Student: A tryptophan in a loop near the N terminus marks this site on a bacterial 4a-hydroxytetrahydrobiopterin dehydratase. The target sequence is: MPQIPGWNIIEVDGIEQLTCSFAFKDYLSALNFVNQVANLAEEEDHHPEILLEWGKVTVSWWSHKIKGLHKNDLIAAAKTDSLFSE

The starting nanobody, numbered sequentially rather than by an antibody scheme, is: QVQLQESGGGLVQPGGSLRLSCAASGSISGVAVAGWYRQAPGKQREPVAISRGGGITNYAEPVKGRFTISRDNAQNKVYLQMNSLKPEDTAVYYCWLLFFDDPDDSWGQGTQVTVSS

Predicted complex (target, then binder):
């Protein structure tokens, strides 16, 4: 799996995750993005960690079953990017 | 089963420009991520330029401001415009595509770029 700049690989408790932060003008714009990612997660039955901060959302994808990264996490990351297009 | 073929490499003097082209054997409208990677002799393959969803692009620090990734869905091509080339840019350049509906990614076979006086 090649590195994709913009989505970083981090290790949390021995589990690799794909993580990216997205910037917004205010808290409510960031919350709207959180809701869009949540809807994506429900549609895909694949759920990320989402951290909401003022003007910033951090999304981390990983595959629980294998406790690590799979190509499906790359697809989820790409779909997350498409939600941000504003 | 999409096959990729890079072209546009060659020998160029420092400060010169090249435009790499990646021709896909099928439609690229469903591409989730398009990228250019490079591998210099004795080094690992590294990312150079990435086009992600939402119009997001990312560049490796050494090439920021000099390289531009783009794509033409009508011609099924992805491009890398390389300006102000330096000897450090000498490498084999590879095209890489990841599709939304197909977890199998695709790599090209590479094109050599040599920057030398």

How do they meet?

Tutor: The structures and binding effects are all computed estimates that only experiments could confirm. That tryptophan, W7, belongs to a target loop beside a helix. Along the loop, binder Y37, W96 and W107 rest against P2, while binder P47, I50 and N58 meet P5. Along the helix, binder L98 touches L74 and I75, and binder F100 touches A78 and K79. Salt bridges join binder R52 to target D81 and binder D105 to target K71.

Student: Is R52F, in the binder's CDR2, expected to increase affinity?

Tutor: No, a large decrease is expected. Arginine lies against target I4 and G6 while pairing with D81. Phenylalanine cannot supply that charge, which may explain why the mutant has no reliable binding pose.

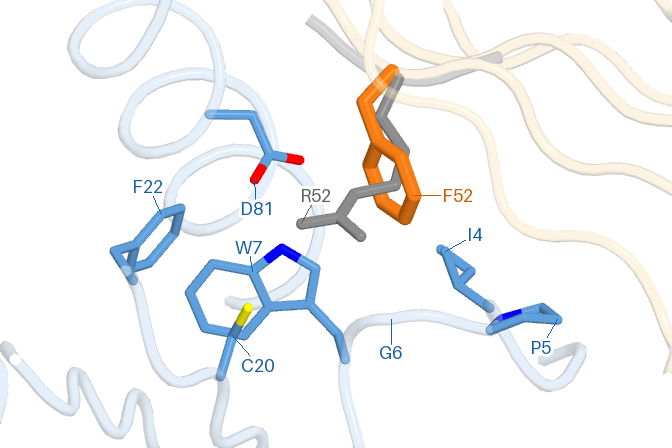
R52F laid onto the earlier pose, with the old side chain gray, the new orange, and target residues including I4, G6 and D81 blue. Only one of the repeated predictions is pictured each time, with dashes for its possible hydrogen bonds; the text follows the consensus of the predictions, so the two can differ.

Student: Does binding rise after R52K+D105E?

Tutor: No, it is predicted to fall steeply. Both charges survive, yet no convincing complex forms. The salt bridges to target D81 and K71 may depend on side-chain length and shape, but neither mutation can be singled out.

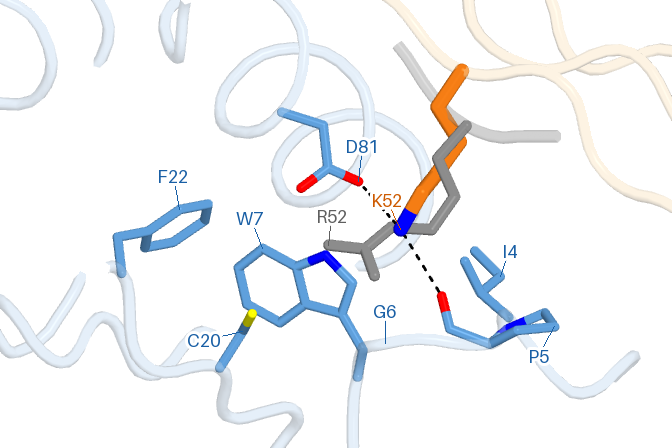
R52K near target I4, G6, W7 and D81.

Student: Is G53Y a gain or a loss for binding?

Tutor: Seemingly a large loss, by the prediction. This CDR2 glycine only grazes target D81 and S82. A tyrosine might crowd the helix or strain the binder's loop, though the mutant's placement is too uncertain to tell.

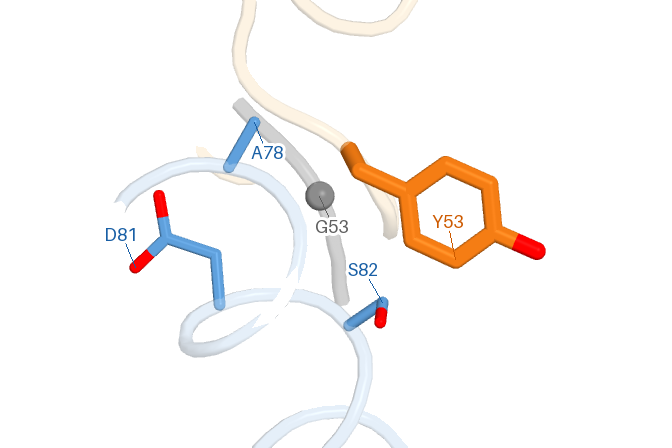
G53Y beside target A78, D81 and S82.

Student: Would G53D+F100Y tighten or loosen the grip?

Tutor: Loosen it greatly, as modelled, leaving no dependable pose. Aspartate at 53 could be repelled by target D81, but the CDR3 ring on target A78 and K79 changes too, so the cause is unresolved.

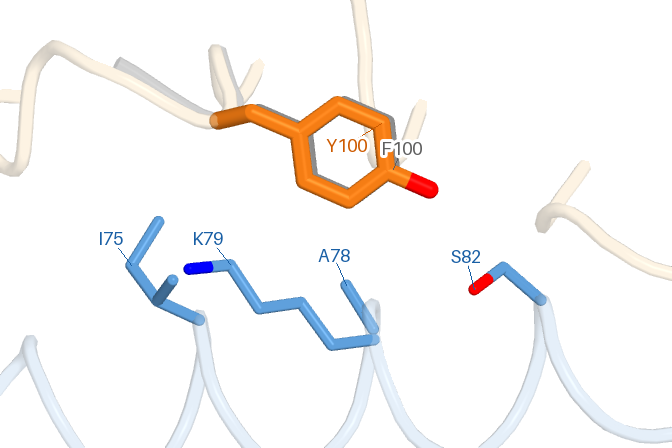
F100Y with target I75, A78, K79 and S82.

Student: Would you keep I50T or drop it?

Tutor: Drop it; predicted binding suffers badly. This CDR2 isoleucine sits against target P5, and with threonine the binder finds no settled position. A smaller, more polar side chain probably covers the proline ring poorly.

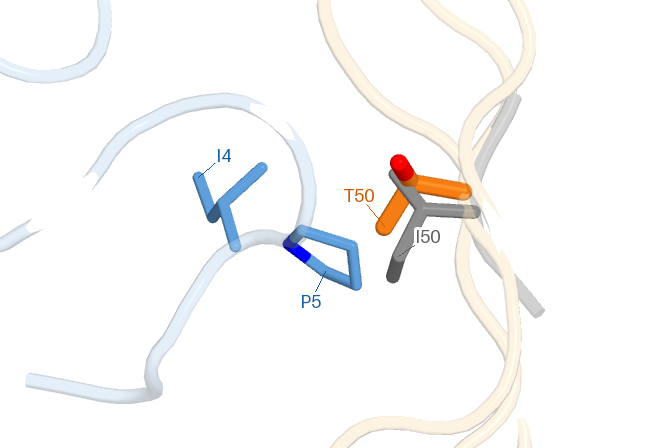
I50T next to target I4 and P5.

Student: Where does W96S land relative to the best design so far?

Tutor: Far below it in the predictions, so the starting design stays. The CDR3 tryptophan spans target P2 and I4. Serine offers almost none of that nonpolar surface, a likely reason no credible complex emerges.

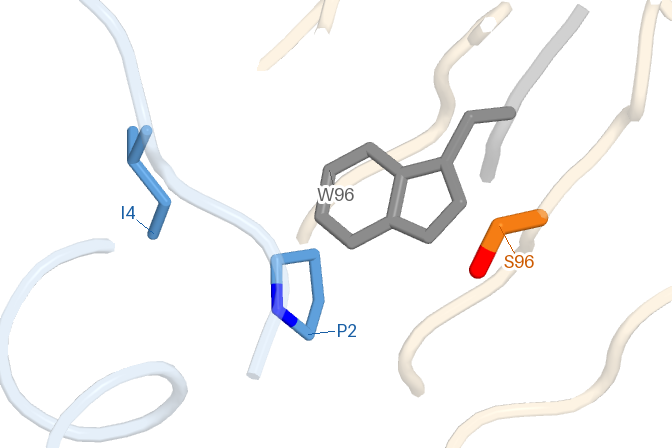
W96S with target P2 and I4.

Student: Is P103A expected to increase affinity?

Tutor: No, little change is expected, and it is not adopted. The CDR3 proline just brushes target K71. Alanine settles against K71 and I75, but binder F100 loses contact with target A78, so the changes may cancel.

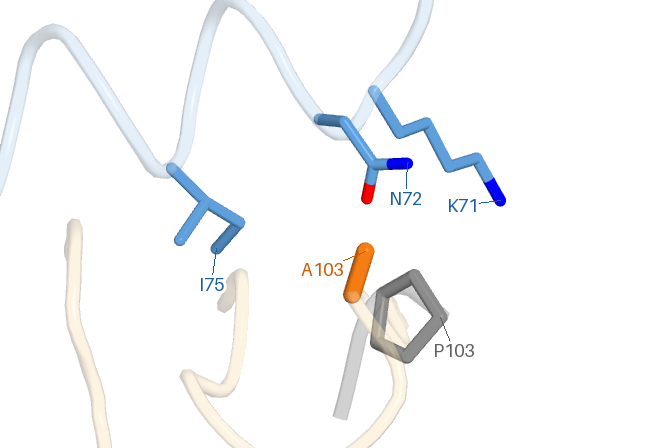
P103A near target K71, N72 and I75.

Student: Does binding rise after V33I?

Tutor: Yes, predicted binding rises, making this the best design so far. Valine in CDR1 hardly reaches target I4 and A78, whereas isoleucine presses against L74 and A78. The extra carbon probably fills spare nonpolar space. Binder G54 also gains a backbone hydrogen bond to target S82.

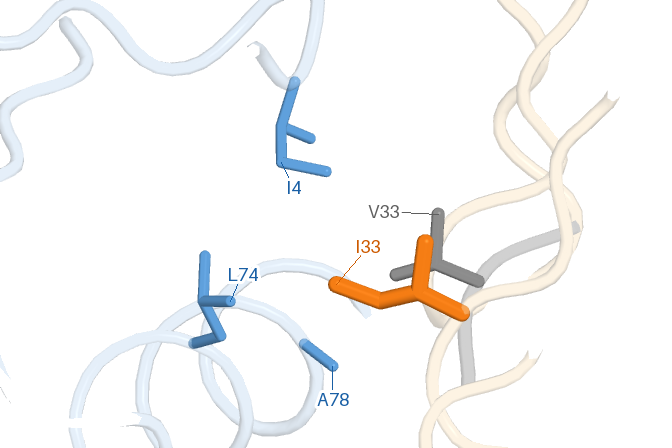
V33I among target I4, L74 and A78.

Student: With V33I carried forward, is R52Y+P103T a gain or a loss?

Tutor: A large predicted loss, with no trustworthy pose. Binder P103 only skims target H70, K71 and N72, while R52 holds the salt bridge to target D81. Losing that bridge is the likelier cause, given R52F, although this pair does not isolate it.

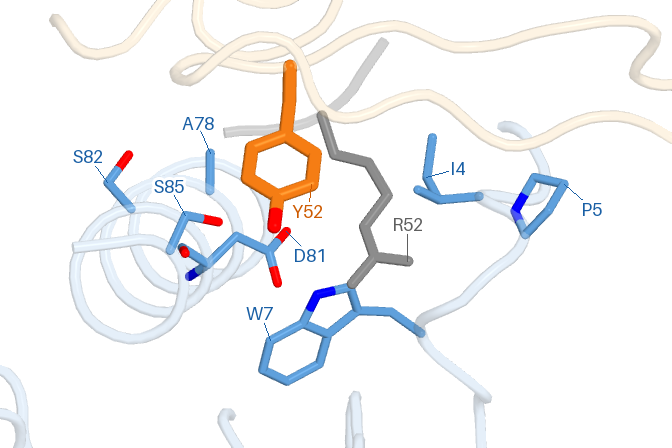
R52Y laid onto the earlier pose, near target I4, W7 and D81.

Student: Would F100Y alone tighten or loosen the grip?

Tutor: Tighten it, according to the prediction, so it joins V33I. Phenylalanine touches target A78 and K79, while tyrosine here keeps only K79, so the contacts do not explain the gain. The result casts suspicion on G53D in the earlier pair, though that mutant also lacks V33I.

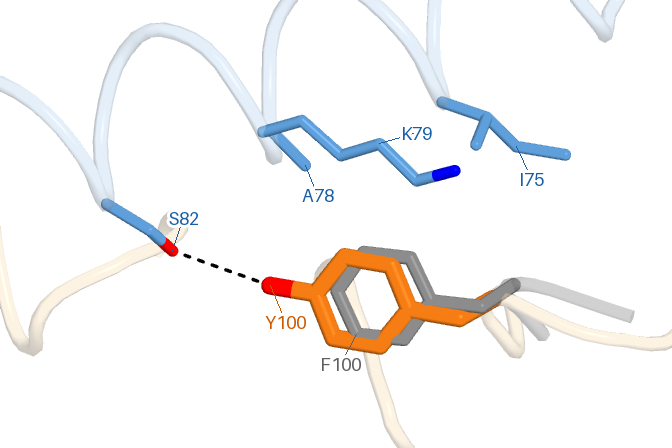
F100Y alongside target I75, A78, K79 and S82.

Student: Would you keep I33F+F99L or drop it?

Tutor: Keep it; computed binding improves. Where isoleucine meets target L74 and A78, phenylalanine also reaches I4, W7 and A77, spanning the loop and the helix. Binder position 99 only grazes target I75 with either residue, and binder G54 loses its bond to target S82. The ring at 33 plausibly drives the gain by filling a hydrophobic recess, but the mutations are not separated.

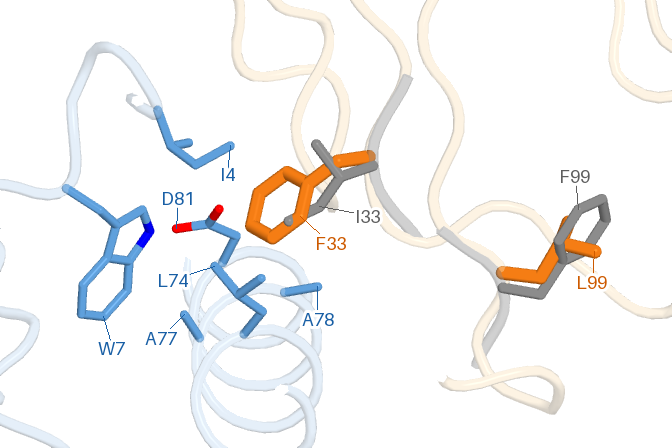
I33F+F99L, with target I4, W7, L74, A77 and A78.

Student: Where does P103E+D104P land relative to the best design so far?

Tutor: Above it in predicted binding, and both mutations carry forward. Position 103 retains its backbone hydrogen bond to target K71, while proline at 104 gives up a salt bridge to that lysine and makes no lasting contact. Elsewhere, binder L99 and G54 gain backbone bonds to target K71 and S82, respectively, and binder I50 reaches target I4. Proline may stiffen CDR3 in a useful shape, though either mutation could contribute.

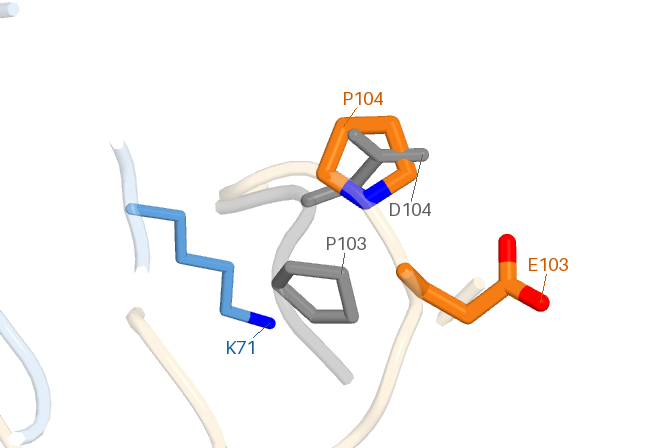
P103E+D104P beside target K71.

Student: Is F33M+G53L expected to increase affinity?

Tutor: No, a large decrease is expected, and the binder's position becomes uncertain. Methionine replaces the ring nestled among target I4, W7, L74, A77 and A78, while leucine adds bulk where glycine skims target A78, D81, S82 and S85. Either could hurt, although every mutant so far that replaces G53 fares poorly.

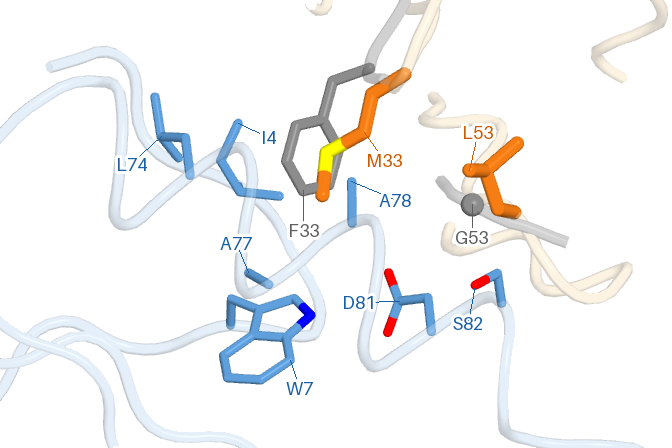
F33M+G53L with target W7, L74, A78, D81 and S82.

Student: Does binding rise after L99I?

Tutor: No, it is predicted to fall. Leucine's backbone hydrogen bond to target K71 disappears, and isoleucine merely brushes target I75. Branching close to the backbone may shift this part of CDR3.

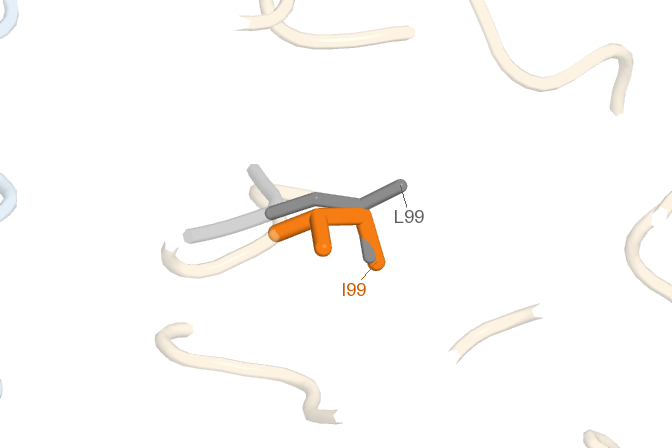
L99I, with no target residue close enough to draw.

Student: Is L99F a gain or a loss?

Tutor: Seemingly a wash in the predictions, so leucine stays. Phenylalanine preserves the backbone bond to target K71, though binder D101 loses its salt bridge to that lysine. Like leucine, it is unbranched at the first side-chain carbon, which may be what matters. This also supports I33F as the useful half of I33F+F99L.

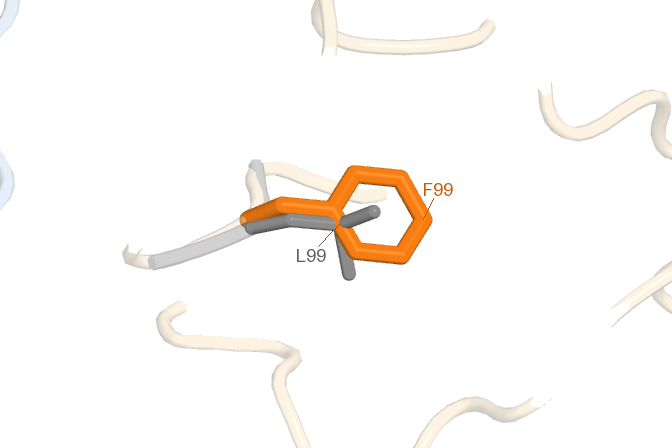
L99F, with no target residue near enough to show.

Student: Would L98F tighten or loosen the grip?

Tutor: Loosen it considerably, as modelled. Leucine rests on target K71 and L74; phenylalanine adds I75, and binder I56 picks up target F84. However, the backbone bonds from binder G54 to target S82 and S85 vanish, as does the one from binder L99 to target K71. The larger ring may lever the binder out of alignment.

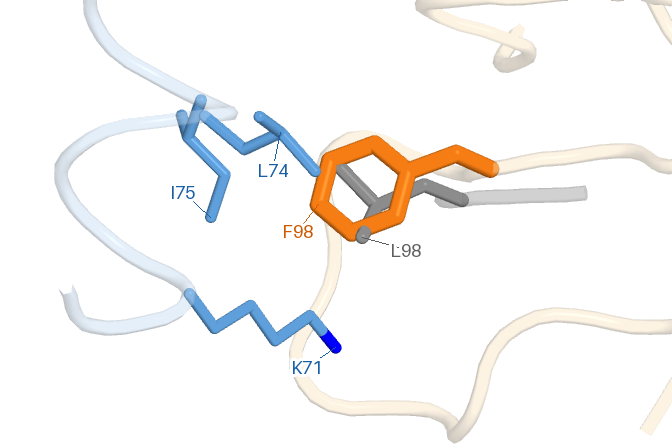
L98F against target K71, L74 and I75.

Student: Would you keep G54V or drop it?

Tutor: Drop it; predicted binding suffers greatly. Glycine makes backbone hydrogen bonds to target S82 and S85, and valine retains only the latter, although binder R52 gains contact with target W7. This CDR2 turn probably needs glycine's small size or flexibility.

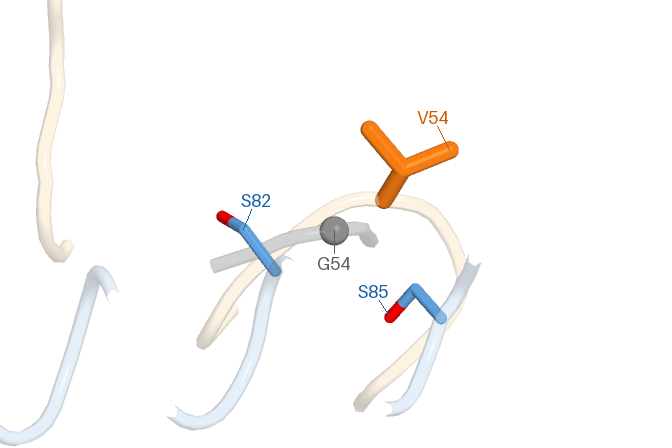
G54V near target S82 and S85.

Student: Which design is best overall?

Tutor: The one carrying V33F+F99L+F100Y+P103E+D104P, which is predicted to bind far better than the start, with a confidently modelled interface. Its sequence is: QVQLQESGGGLVQPGGSLRLSCAASGSISGVAFAGWYRQAPGKQREPVAISRGGGITNYAEPVKGRFTISRDNAQNKVYLQMNSLKPEDTAVYYCWLLLYDDEPDSWGQGTQVTVSS

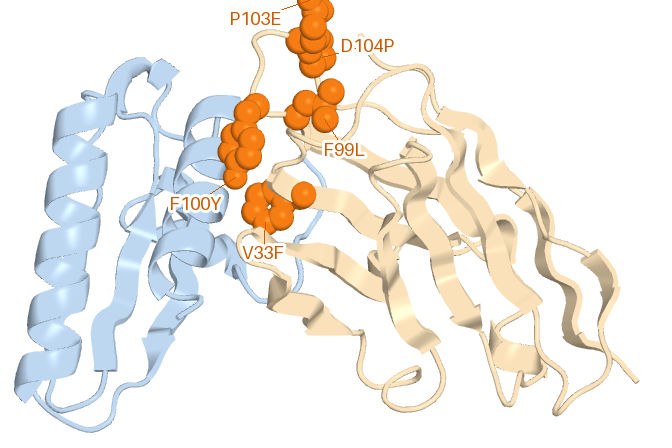
The final complex, with the target pale blue, the binder pale orange and the changed side chains as orange spheres.

Student: What does this target want from a binder?

Tutor: The predictions favor a hydrophobic center with precisely placed polar contacts around it. Phenylalanine suits binder position 33, between target I4, W7, L74, A77 and A78. Large nonpolar side chains at binder 50 and 96 cover the target's N-terminal loop, with help from the framework. Against the helix, leucine is favored at 98 and tyrosine at 100. At the edges, binder R52 pairs with target D81, binder G54 bonds to target S82 and S85, and binder L99, D101 and E103 hold target K71 through backbone bonds, with D101 adding a salt bridge. E103 and P104 are favored as a pair.

The predictions argue against replacing binder R52, adding side chains at G53 or G54, putting small polar residues at 50 or 96, enlarging 98 to phenylalanine, or placing isoleucine at 99.